Computed sequence variants of a three-helix minibinder against the Dyella low molecular weight phosphotyrosine protein phosphatase

An arginine in an exposed loop, followed closely by two adjacent prolines, is the most distinctive feature of the site considered here. The target is the low molecular weight phosphotyrosine protein phosphatase from Dyella, an enzyme that removes phosphate from phosphorylated tyrosine. All structures, and all reported gains, losses and neutral effects, are computational estimates, not measurements.

Target sequence: MIRSVLFVCVGNLCRSPMAACMARHAMPWLHIDSAGLRAPPAQPAHPLAISAMDDWGVDLSAHRTKRLTRELASRHDLILTMDEMLRELIHQQHPSLRGRVQLMESAPIADPYGQPRTAFDACRRQLAGAVEAWTARLASLTAPPAGAAR

Starting binder sequence: QTVEERLEELEEYYYELFYYYYYQLSGLYRAGDDSEESRRRKQELIRRLAAILREFERRYAAILASQ

The predicted pose of the binder on its target:
């Protein structure tokens, strides 16, 4: 049974916080968190990620970055990451997680860091589609609250 | 030197080290070369990056424990 999901990217500044925020709204019965392989300690999400999510109607301003640790990973049933390269890095870093790490989607989700707002909007749209697809898949593996899913 | 200054120096060093190898690995994935040499180089870089991440975590924890 899937009861917790951890979204992982490199910096925990852009992709994984946006994904986690979307997933919390779509699946409020799950424990949802995010982390980065090389995240700075306790920084806010990237300002453009916050702005892109504000336009989507979701407040990302409370996010604080954290690194992926063995302890954090062990507390989650499913780990979702942005491309095959990151999946292999996570597997090498934490071999015990093999079988728990899946891709958000088959197409790589490119890092928008250092790019214009339009790249963050595109990233948000790609993440939203992937979260929607995962919501449908996880609904068969979880018990959503009455009335929340529909 | 304060704990905060030591952590900042550690962050900067490992940031540069990590991204030096990360961009090499990313370049191999973008190239799409499926040769055995490319796969072997990817594996080497993945092992190197994972070791870098583990060493950083260990040293970071040691600095925190020193206060």

The arginine is target Arg38, and the prolines are target Pro40 and Pro41. Beside them lie a nonpolar patch (target Val10, Met85 and Leu89), a polar edge (target Gln92 and Gln93) and a second arginine, target Arg67. In the starting model, helix 1 of the binder reaches the arginines through Glu11, helix 2 covers the nonpolar patch, and helix 3 runs from the patch past the glutamines towards Arg67. Each variant below is compared with the parent sequence, meaning the best design up to that point.

The first variant combines Y22F on helix 2 with I46W on helix 3. In the parent sequence, binder Tyr22 packs against target Val10, Met85 and Leu89, and binder Ile46 against target Glu88, Leu89 and Gln92. Summed up in a word, the predicted effect is worse, by a large margin, and the parent sequence stands. The model settles on no reliable placement for either new side chain. Tryptophan's bulk at position 46 is a possible cause, but the pair cannot be separated.

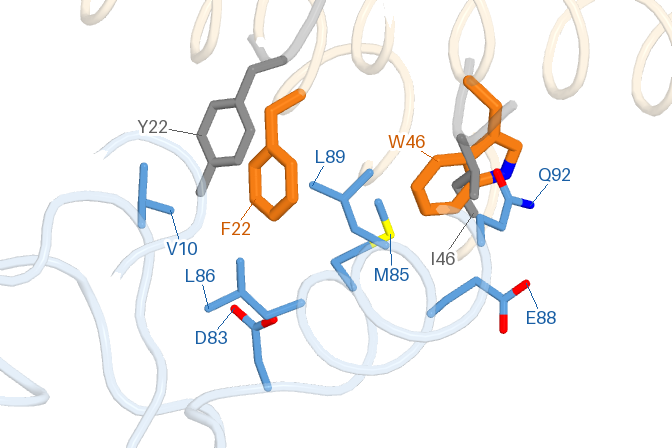
Close-up of Y22F and I46W with target Val10, Met85, Leu89 and Gln92; the old side chains are gray, the new ones orange and the target's residues blue. Throughout, dashed lines are the polar contacts of just the one model drawn; the discussion ignores those that don't recur across predictions.

The next variant is F56M. Binder Phe56, on helix 3, packs against target Arg67. Following F56M, the binder–target complex shows essentially unchanged predicted binding, and the parent sequence is kept. Met56 leans on target Arg38 instead, while Glu11 loses its salt bridge with Arg67 and Arg54 its hydrogen bond to the backbone of Gln92. Methionine is also large and nonpolar, which may be why the swap is tolerated.

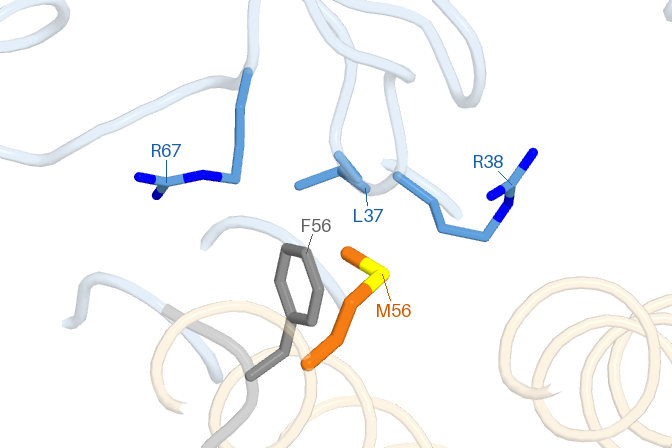
Close-up of F56M with target Leu37, Arg38 and Arg67.

I46F is then paired with F56M. Binder Ile46 touches target Glu88, Leu89 and Gln92, and binder Phe56 touches Arg67. Engineered into the parent sequence, the pair is predicted to loosen binding greatly, so it is not adopted. Phe46 keeps all three contacts and Met56 again meets Arg38. New packing appears on target Arg38, Pro40 and Pro41, but Tyr22 loses Val10, Ala50 loses Gln92 and Glu11 loses its Arg67 salt bridge. Because F56M alone is predicted to be neutral, suspicion falls on the larger ring at position 46, though an effect of the combination remains possible.

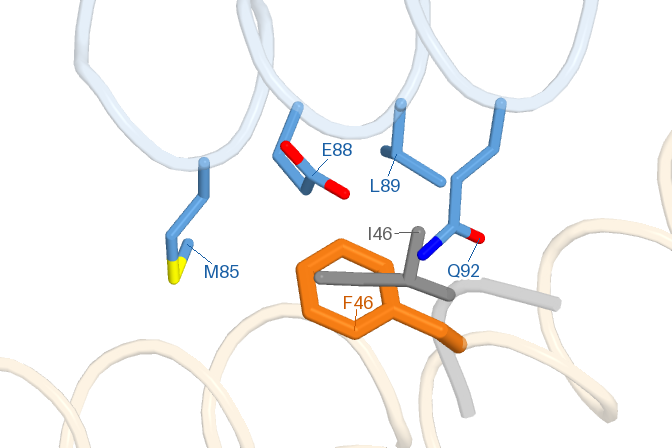
Close-up of I46F with target Met85, Glu88, Leu89 and Gln92.

Y22G and I46V come together in the following variant, affecting the same Tyr22 contacts (target Val10, Met85, Leu89) and Ile46 contacts (target Glu88, Leu89, Gln92). Mutant: Y22G with I46V; predicted classification: strongly affinity-reducing. The parent sequence is unchanged. Neither new residue has a dependable modelled position. Glycine has no side chain to cover the nonpolar patch, which probably contributes, but the share due to valine is unknown.

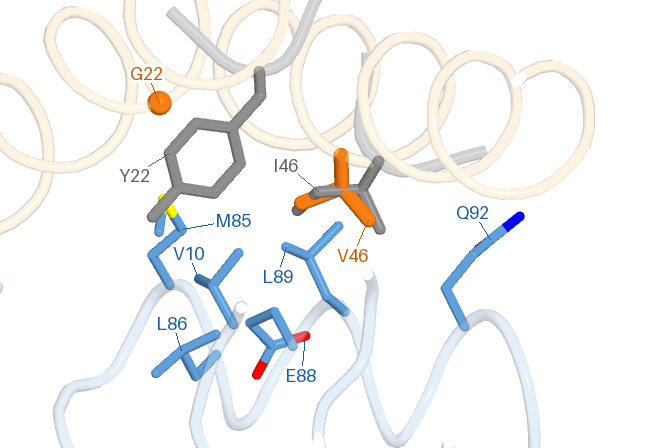
Close-up of Y22G and I46V with target Val10, Met85, Leu89 and Gln92.

E11W on helix 1 is joined by Y29F on helix 2. Binder Glu11 forms salt bridges with target Arg38 and Arg67, and its backbone hydrogen-bonds to Arg38; binder Tyr29 packs against target Glu84 and Met85. When introduced into this binder, the two mutations are predicted to impair binding severely, and they are dropped. Trp11 keeps the backbone hydrogen bond and packs on Arg38, Ala39 and Pro40 but forms no salt bridge. Phe29 retains its contacts, and Ile46 loses Leu89. These changes do not clearly account for so large a loss.

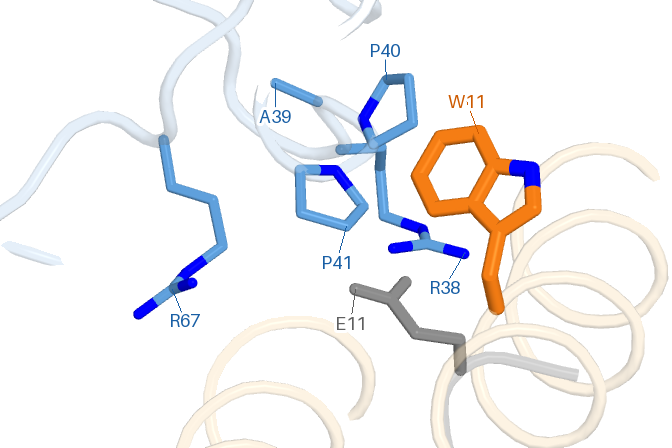
Close-up of E11W with target Arg38, Ala39, Pro40, Pro41 and Arg67.

Y22M is combined with L53S on helix 3. Binder Tyr22 packs against target Val10, Met85 and Leu89, and binder Leu53 against target Leu37 and Gln93. Under this variant, interaction with the target is expected to be disfavoured, and the parent sequence remains. Met22 keeps all its partners. Ser53 gains a hydrogen bond to Gln93 but no longer reaches Leu37; Ser26 also loses Met85, and Arg54 its hydrogen bond to the Gln92 backbone. A small polar serine probably covers Leu37 poorly, although the methionine is not cleared.

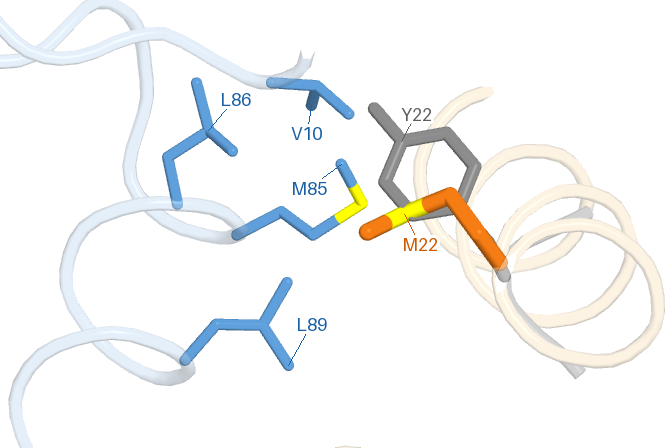
Close-up of Y22M with target Val10, Met85, Leu86 and Leu89.

S26I changes a small residue on helix 2 that rests against target Met85. In a word, the modelled result is worse, and much so; the mutation is not carried forward. Ile26 still touches Met85, and Tyr15 newly packs on Arg38, so no lost contact explains the drop. The larger side chain may simply be crowded here.

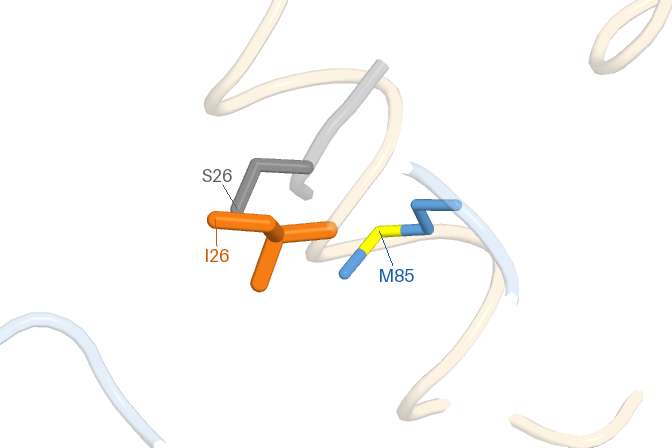
Close-up of S26I with target Met85.

L25V on helix 2 accompanies I46D on helix 3. Binder Leu25 packs on target Met85 and Leu89, binder Ile46 on target Glu88, Leu89 and Gln92. Following these mutations, the complex shows severely impaired predicted binding, and the parent sequence stays. Neither new side chain can be placed with confidence. Aspartate brings a negative charge towards nonpolar Leu89 and acidic Glu88, a likely penalty, with the effect of valine unresolved.

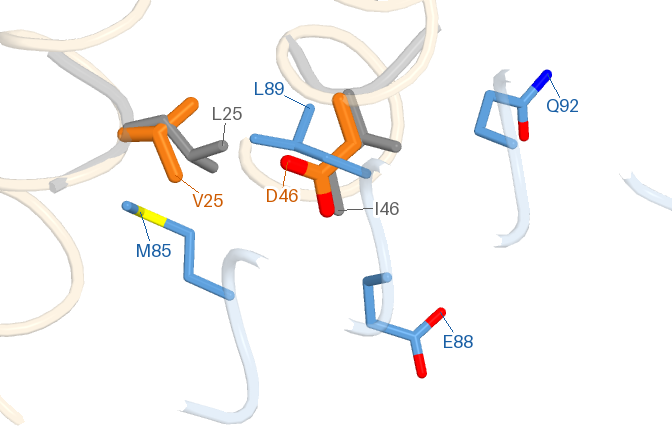
Close-up of L25V and I46D, laid onto the earlier design's pose, with target Met85, Glu88, Leu89 and Gln92.

Y22L returns to the helix 2 position that packs against target Val10, Met85 and Leu89. Engineered into the parent sequence, it is predicted to tighten binding to the target, and the Leu22 variant becomes the new parent sequence. Leu22 holds Val10 and Met85 but gives up Leu89, and Ser26 loses Met85. The contacts therefore do not explain the gain; removing a polar hydroxyl from a nonpolar patch may help.

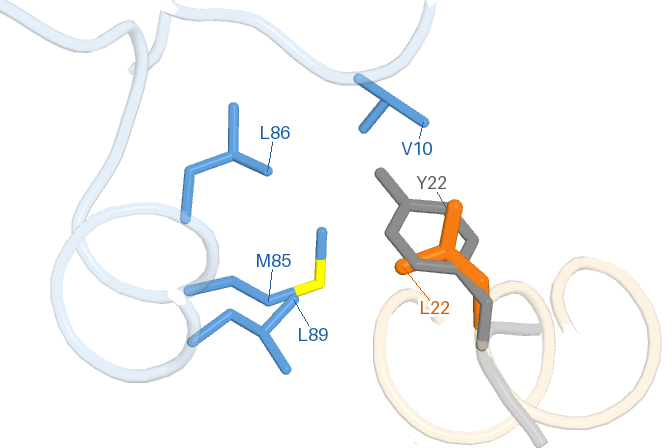
Close-up of Y22L with target Val10, Met85, Leu86 and Leu89.

E11D shortens the acidic residue that bridges target Arg38 and Arg67 and whose backbone hydrogen-bonds to Arg38. Mutant: E11D; predicted classification: affinity-neutral. The parent sequence is retained. Asp11 preserves the backbone hydrogen bond and both salt bridges, in keeping with its unchanged charge.

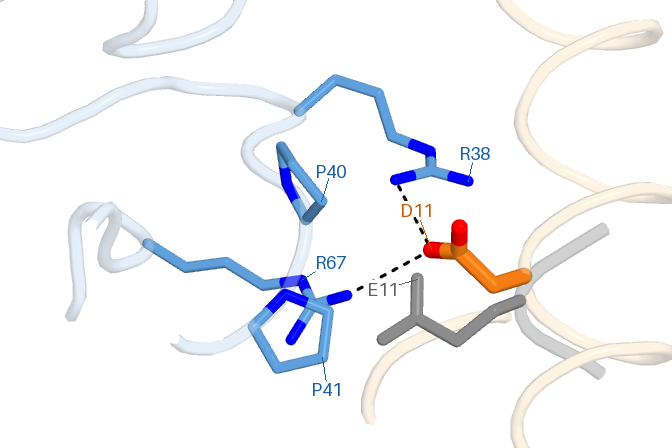
Close-up of E11D with target Arg38, Pro40, Pro41 and Arg67.

A50V and R54N fall one turn apart on helix 3. Binder Ala50 packs on target Gln92, while binder Arg54 makes only marginal contact with Gln92 and Gln93. When introduced into this binder, the pair is predicted to improve binding, and both mutations enter the parent sequence. Val50 packs on both glutamines and Asn54 hydrogen-bonds to Gln93. Ser26 regains Met85 and Phe56 gains Arg38, while Leu53 loses Leu37. Added nonpolar surface and a compact polar group plausibly suit this edge, but credit cannot be divided.

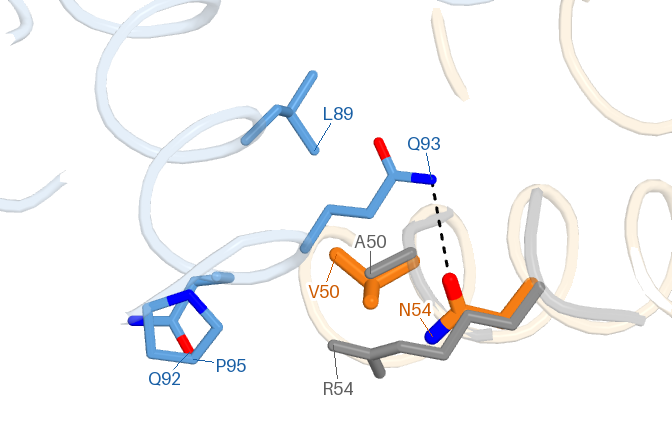
Close-up of A50V and R54N with target Leu89, Gln92 and Gln93.

L22F is tested with E57A on helix 3. Binder Leu22 packs on target Val10 and Met85; binder Glu57 forms a salt bridge with target Arg67. Under this variant, interaction with the target is expected to be essentially unaffected, and the parent sequence is kept. Phe22 adds Leu86 and Leu89, whereas Ala57 scarcely meets Arg67. Leu53 regains Leu37 as Phe56 loses Arg38. Extra nonpolar contact may offset the missing charge pair.

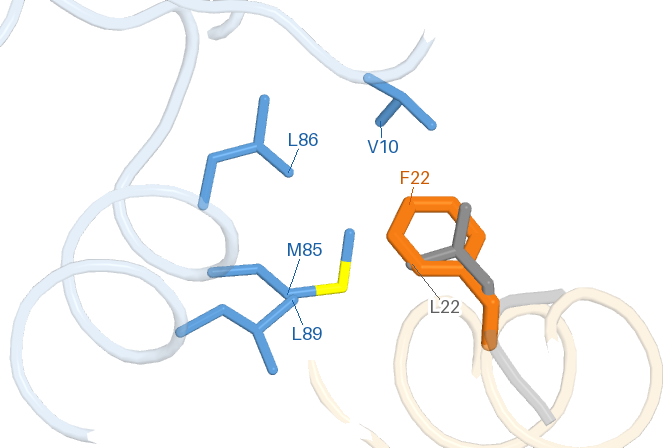
Close-up of L22F with target Val10, Met85, Leu86 and Leu89.

E11Y is paired with Y14Q, in the loop after helix 1. Binder Glu11 offers salt bridges to target Arg38 and Arg67, a backbone hydrogen bond to Arg38 and packing on Pro41; binder Tyr14 only grazes Arg38. In a word, the predicted outcome is better, and the pair joins the parent sequence. Tyr11 loses the salt bridges but keeps the backbone hydrogen bond and packs on Ala39, Pro40 and Pro41. Leu7 gains Pro41, the Tyr13 backbone hydrogen-bonds to Arg38, and Phe18 gains Val10. An aromatic ring against prolines is a plausible benefit, though Gln14 may contribute.

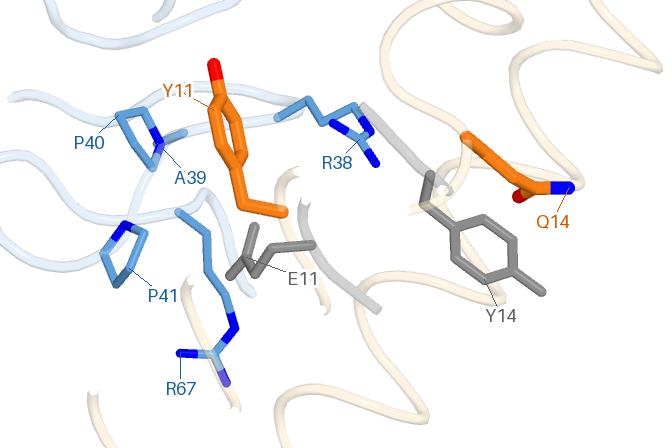
Close-up of E11Y and Y14Q with target Arg38, Ala39, Pro40, Pro41 and Arg67.

F18Q alters a helix 2 residue packed on target Val10 and Arg38. Following F18Q, the complex shows markedly impaired predicted binding, so Phe18 stays. Gln18 keeps Arg38 but loses Val10. Nearby, Tyr11 exchanges its backbone hydrogen bond to Arg38 for a hydrogen bond to Arg67 and leaves Ala39, Leu7 leaves Pro41, and Tyr15 takes up Arg38. A polar side chain is probably a poor partner for Val10.

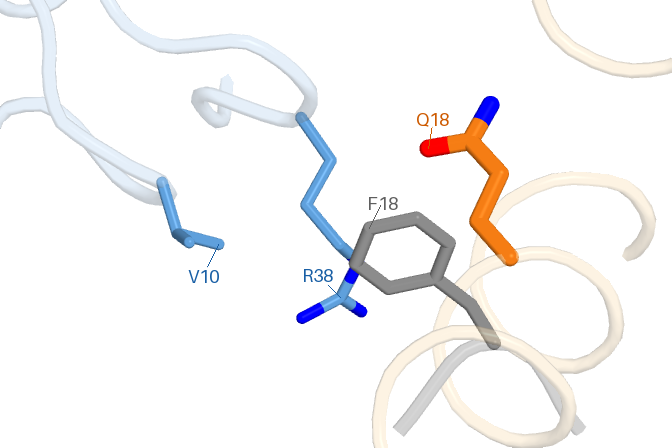
Close-up of F18Q with target Val10 and Arg38.

Y11D is combined with S26K. Binder Tyr11 packs on target Ala39, Pro40 and Pro41 and hydrogen-bonds to Arg38 through its backbone; binder Ser26 packs on Met85. Engineered into the parent sequence, the pair is predicted to loosen binding, and it is set aside. Asp11 keeps the backbone hydrogen bond and both prolines but loses Ala39; Lys26 still meets Met85, and Tyr15 gains Arg38. Aspartate offers less surface than tyrosine, but the lysine may share the blame.

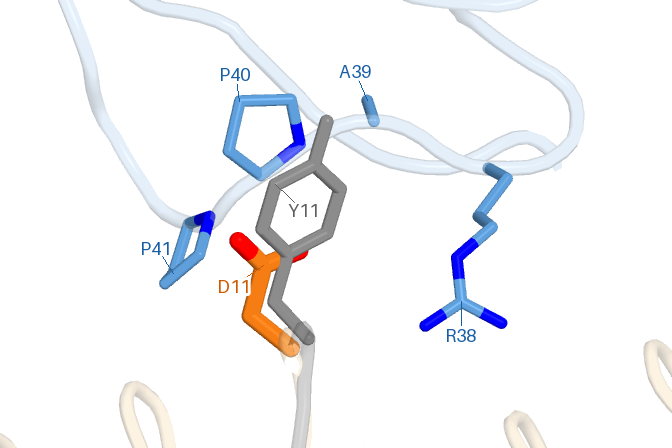
Close-up of Y11D with target Arg38, Ala39, Pro40 and Pro41.

L10I on helix 1 is joined by L53S. Binder Leu10 is only marginally near target Arg38, whereas binder Leu53 packs on target Leu37, Arg38 and Gln93. Mutant: L10I with L53S; predicted classification: affinity-reducing. The parent sequence remains. Ile10 is no closer, and Ser53 keeps only a slight approach to Gln93. Phe18 loses Val10, Asn54 its hydrogen bond to Gln93 and Phe56 its Arg38 contact, while Tyr11 gains Arg38. Loss of leucine's nonpolar surface is the likelier cause, though not an isolated one.

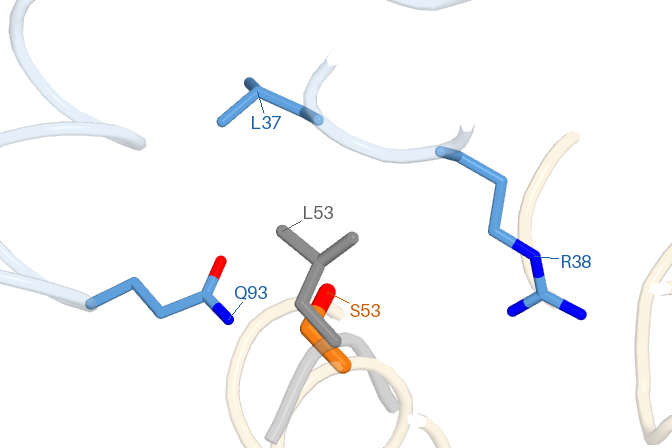
Close-up of L53S with target Leu37, Arg38 and Gln93.

Y11F is paired with L25W. Binder Tyr11 touches target Ala39, Pro40 and Pro41, with its backbone hydrogen-bonded to Arg38; binder Leu25 packs on Met85 and Leu89. When introduced into this binder, the two mutations are predicted to impair binding, and neither is adopted. Phe11 keeps the backbone hydrogen bond but loses Pro41, and Trp25 loses Leu89. Leu22, Ser26 and Tyr29 lose Val10, Met85 and Glu84 respectively, though the Leu53 backbone gains a hydrogen bond to Gln93. Tryptophan's size may disturb its neighbours on helix 2.

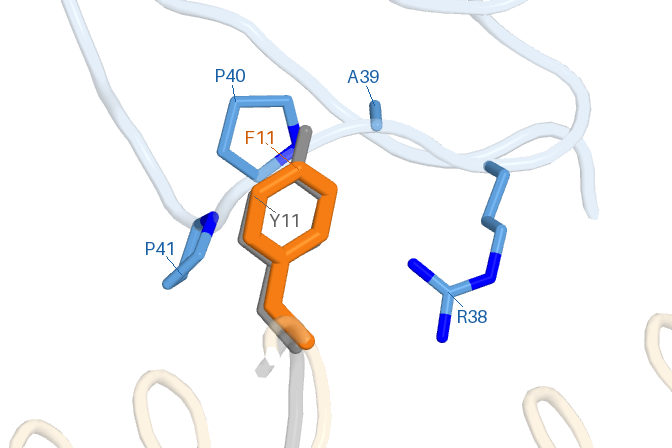
Close-up of Y11F with target Arg38, Ala39, Pro40 and Pro41.

Y11R is combined with E12R, the latter at a helix 1 position without a steady target contact. Binder Tyr11 makes the same backbone hydrogen bond to target Arg38 and packing on Ala39, Pro40 and Pro41. Under this variant, interaction with the target is expected to be strongly disfavoured, and the parent sequence holds. Arg11 keeps the backbone hydrogen bond but packs only on Pro41; Arg12 remains without a steady contact. Leu7 loses Pro41, the Tyr13 backbone loses Arg38, and Phe56 loses Arg38. Added positive charge near target Arg38 is probably unfavourable.

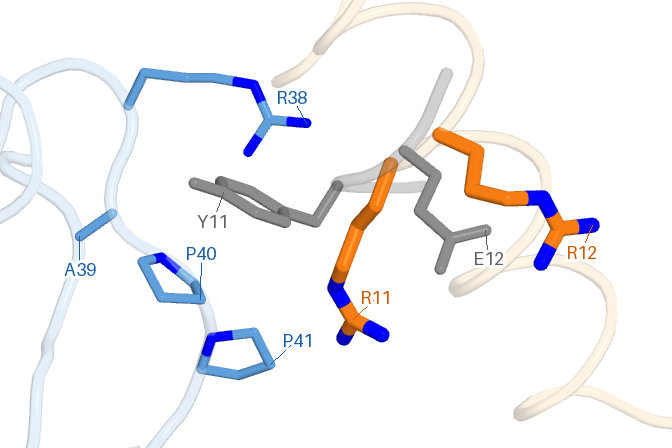
Close-up of Y11R and E12R with target Arg38, Ala39, Pro40 and Pro41.

The overall best design is therefore the parent sequence carrying E11Y, Y14Q, Y22L, A50V and R54N, predicted to bind far better than the starting binder.

Final binder sequence: QTVEERLEELYEYQYELFYYYLYQLSGLYRAGDDSEESRRRKQELIRRLVAILNEFERRYAAILASQ

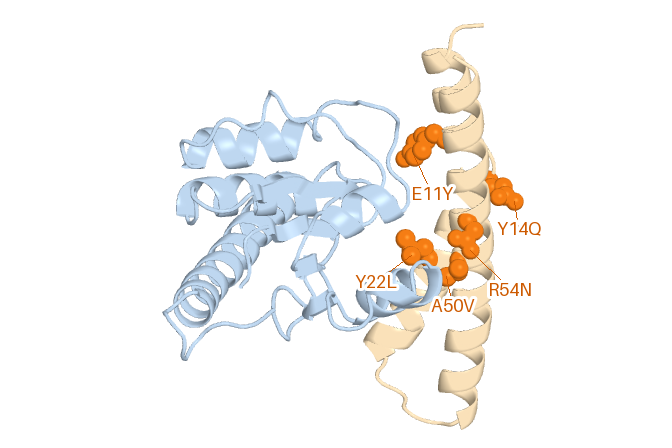
The whole final complex, with the target pale blue, the binder pale orange and the side chains that differ from the start shown as orange spheres.

Taken together, the predictions favor a binder that matches each part of this site in size and polarity. Against target Val10, Met85 and Leu89, they favor nonpolar side chains on helix 2: Phe18, Leu22 and Leu25. Glutamine at 18 is costly by itself. Leucine at 22 improves on tyrosine, and phenylalanine there is tolerated alongside E57A. Position 26 is best left as a small serine, since isoleucine alone is strongly unfavourable and lysine fails in combination.

On helix 3, Ile46 is best retained: tryptophan, phenylalanine, valine and aspartate all appear in losing pairs, with the case against phenylalanine the clearest. Leu53 should stay nonpolar to cover target Leu37, as both serine variants do worse, albeit with other changes present. Val50 and Asn54 together suit target Gln92 and Gln93, while position 56 accepts phenylalanine or methionine.

Beside target Arg38 and the prolines, Tyr11 is the favored choice, with the reservation that it arrived with Y14Q. Glutamate and aspartate are interchangeable there in the earlier background, but aspartate in place of tyrosine accompanies a loss. Aromaticity alone is no guarantee, because tryptophan and phenylalanine occur in unfavourable pairs. The main things to avoid are added positive charge near Arg38, polar groups facing the nonpolar patch, and extra bulk at the tightly fitted helix 2 positions.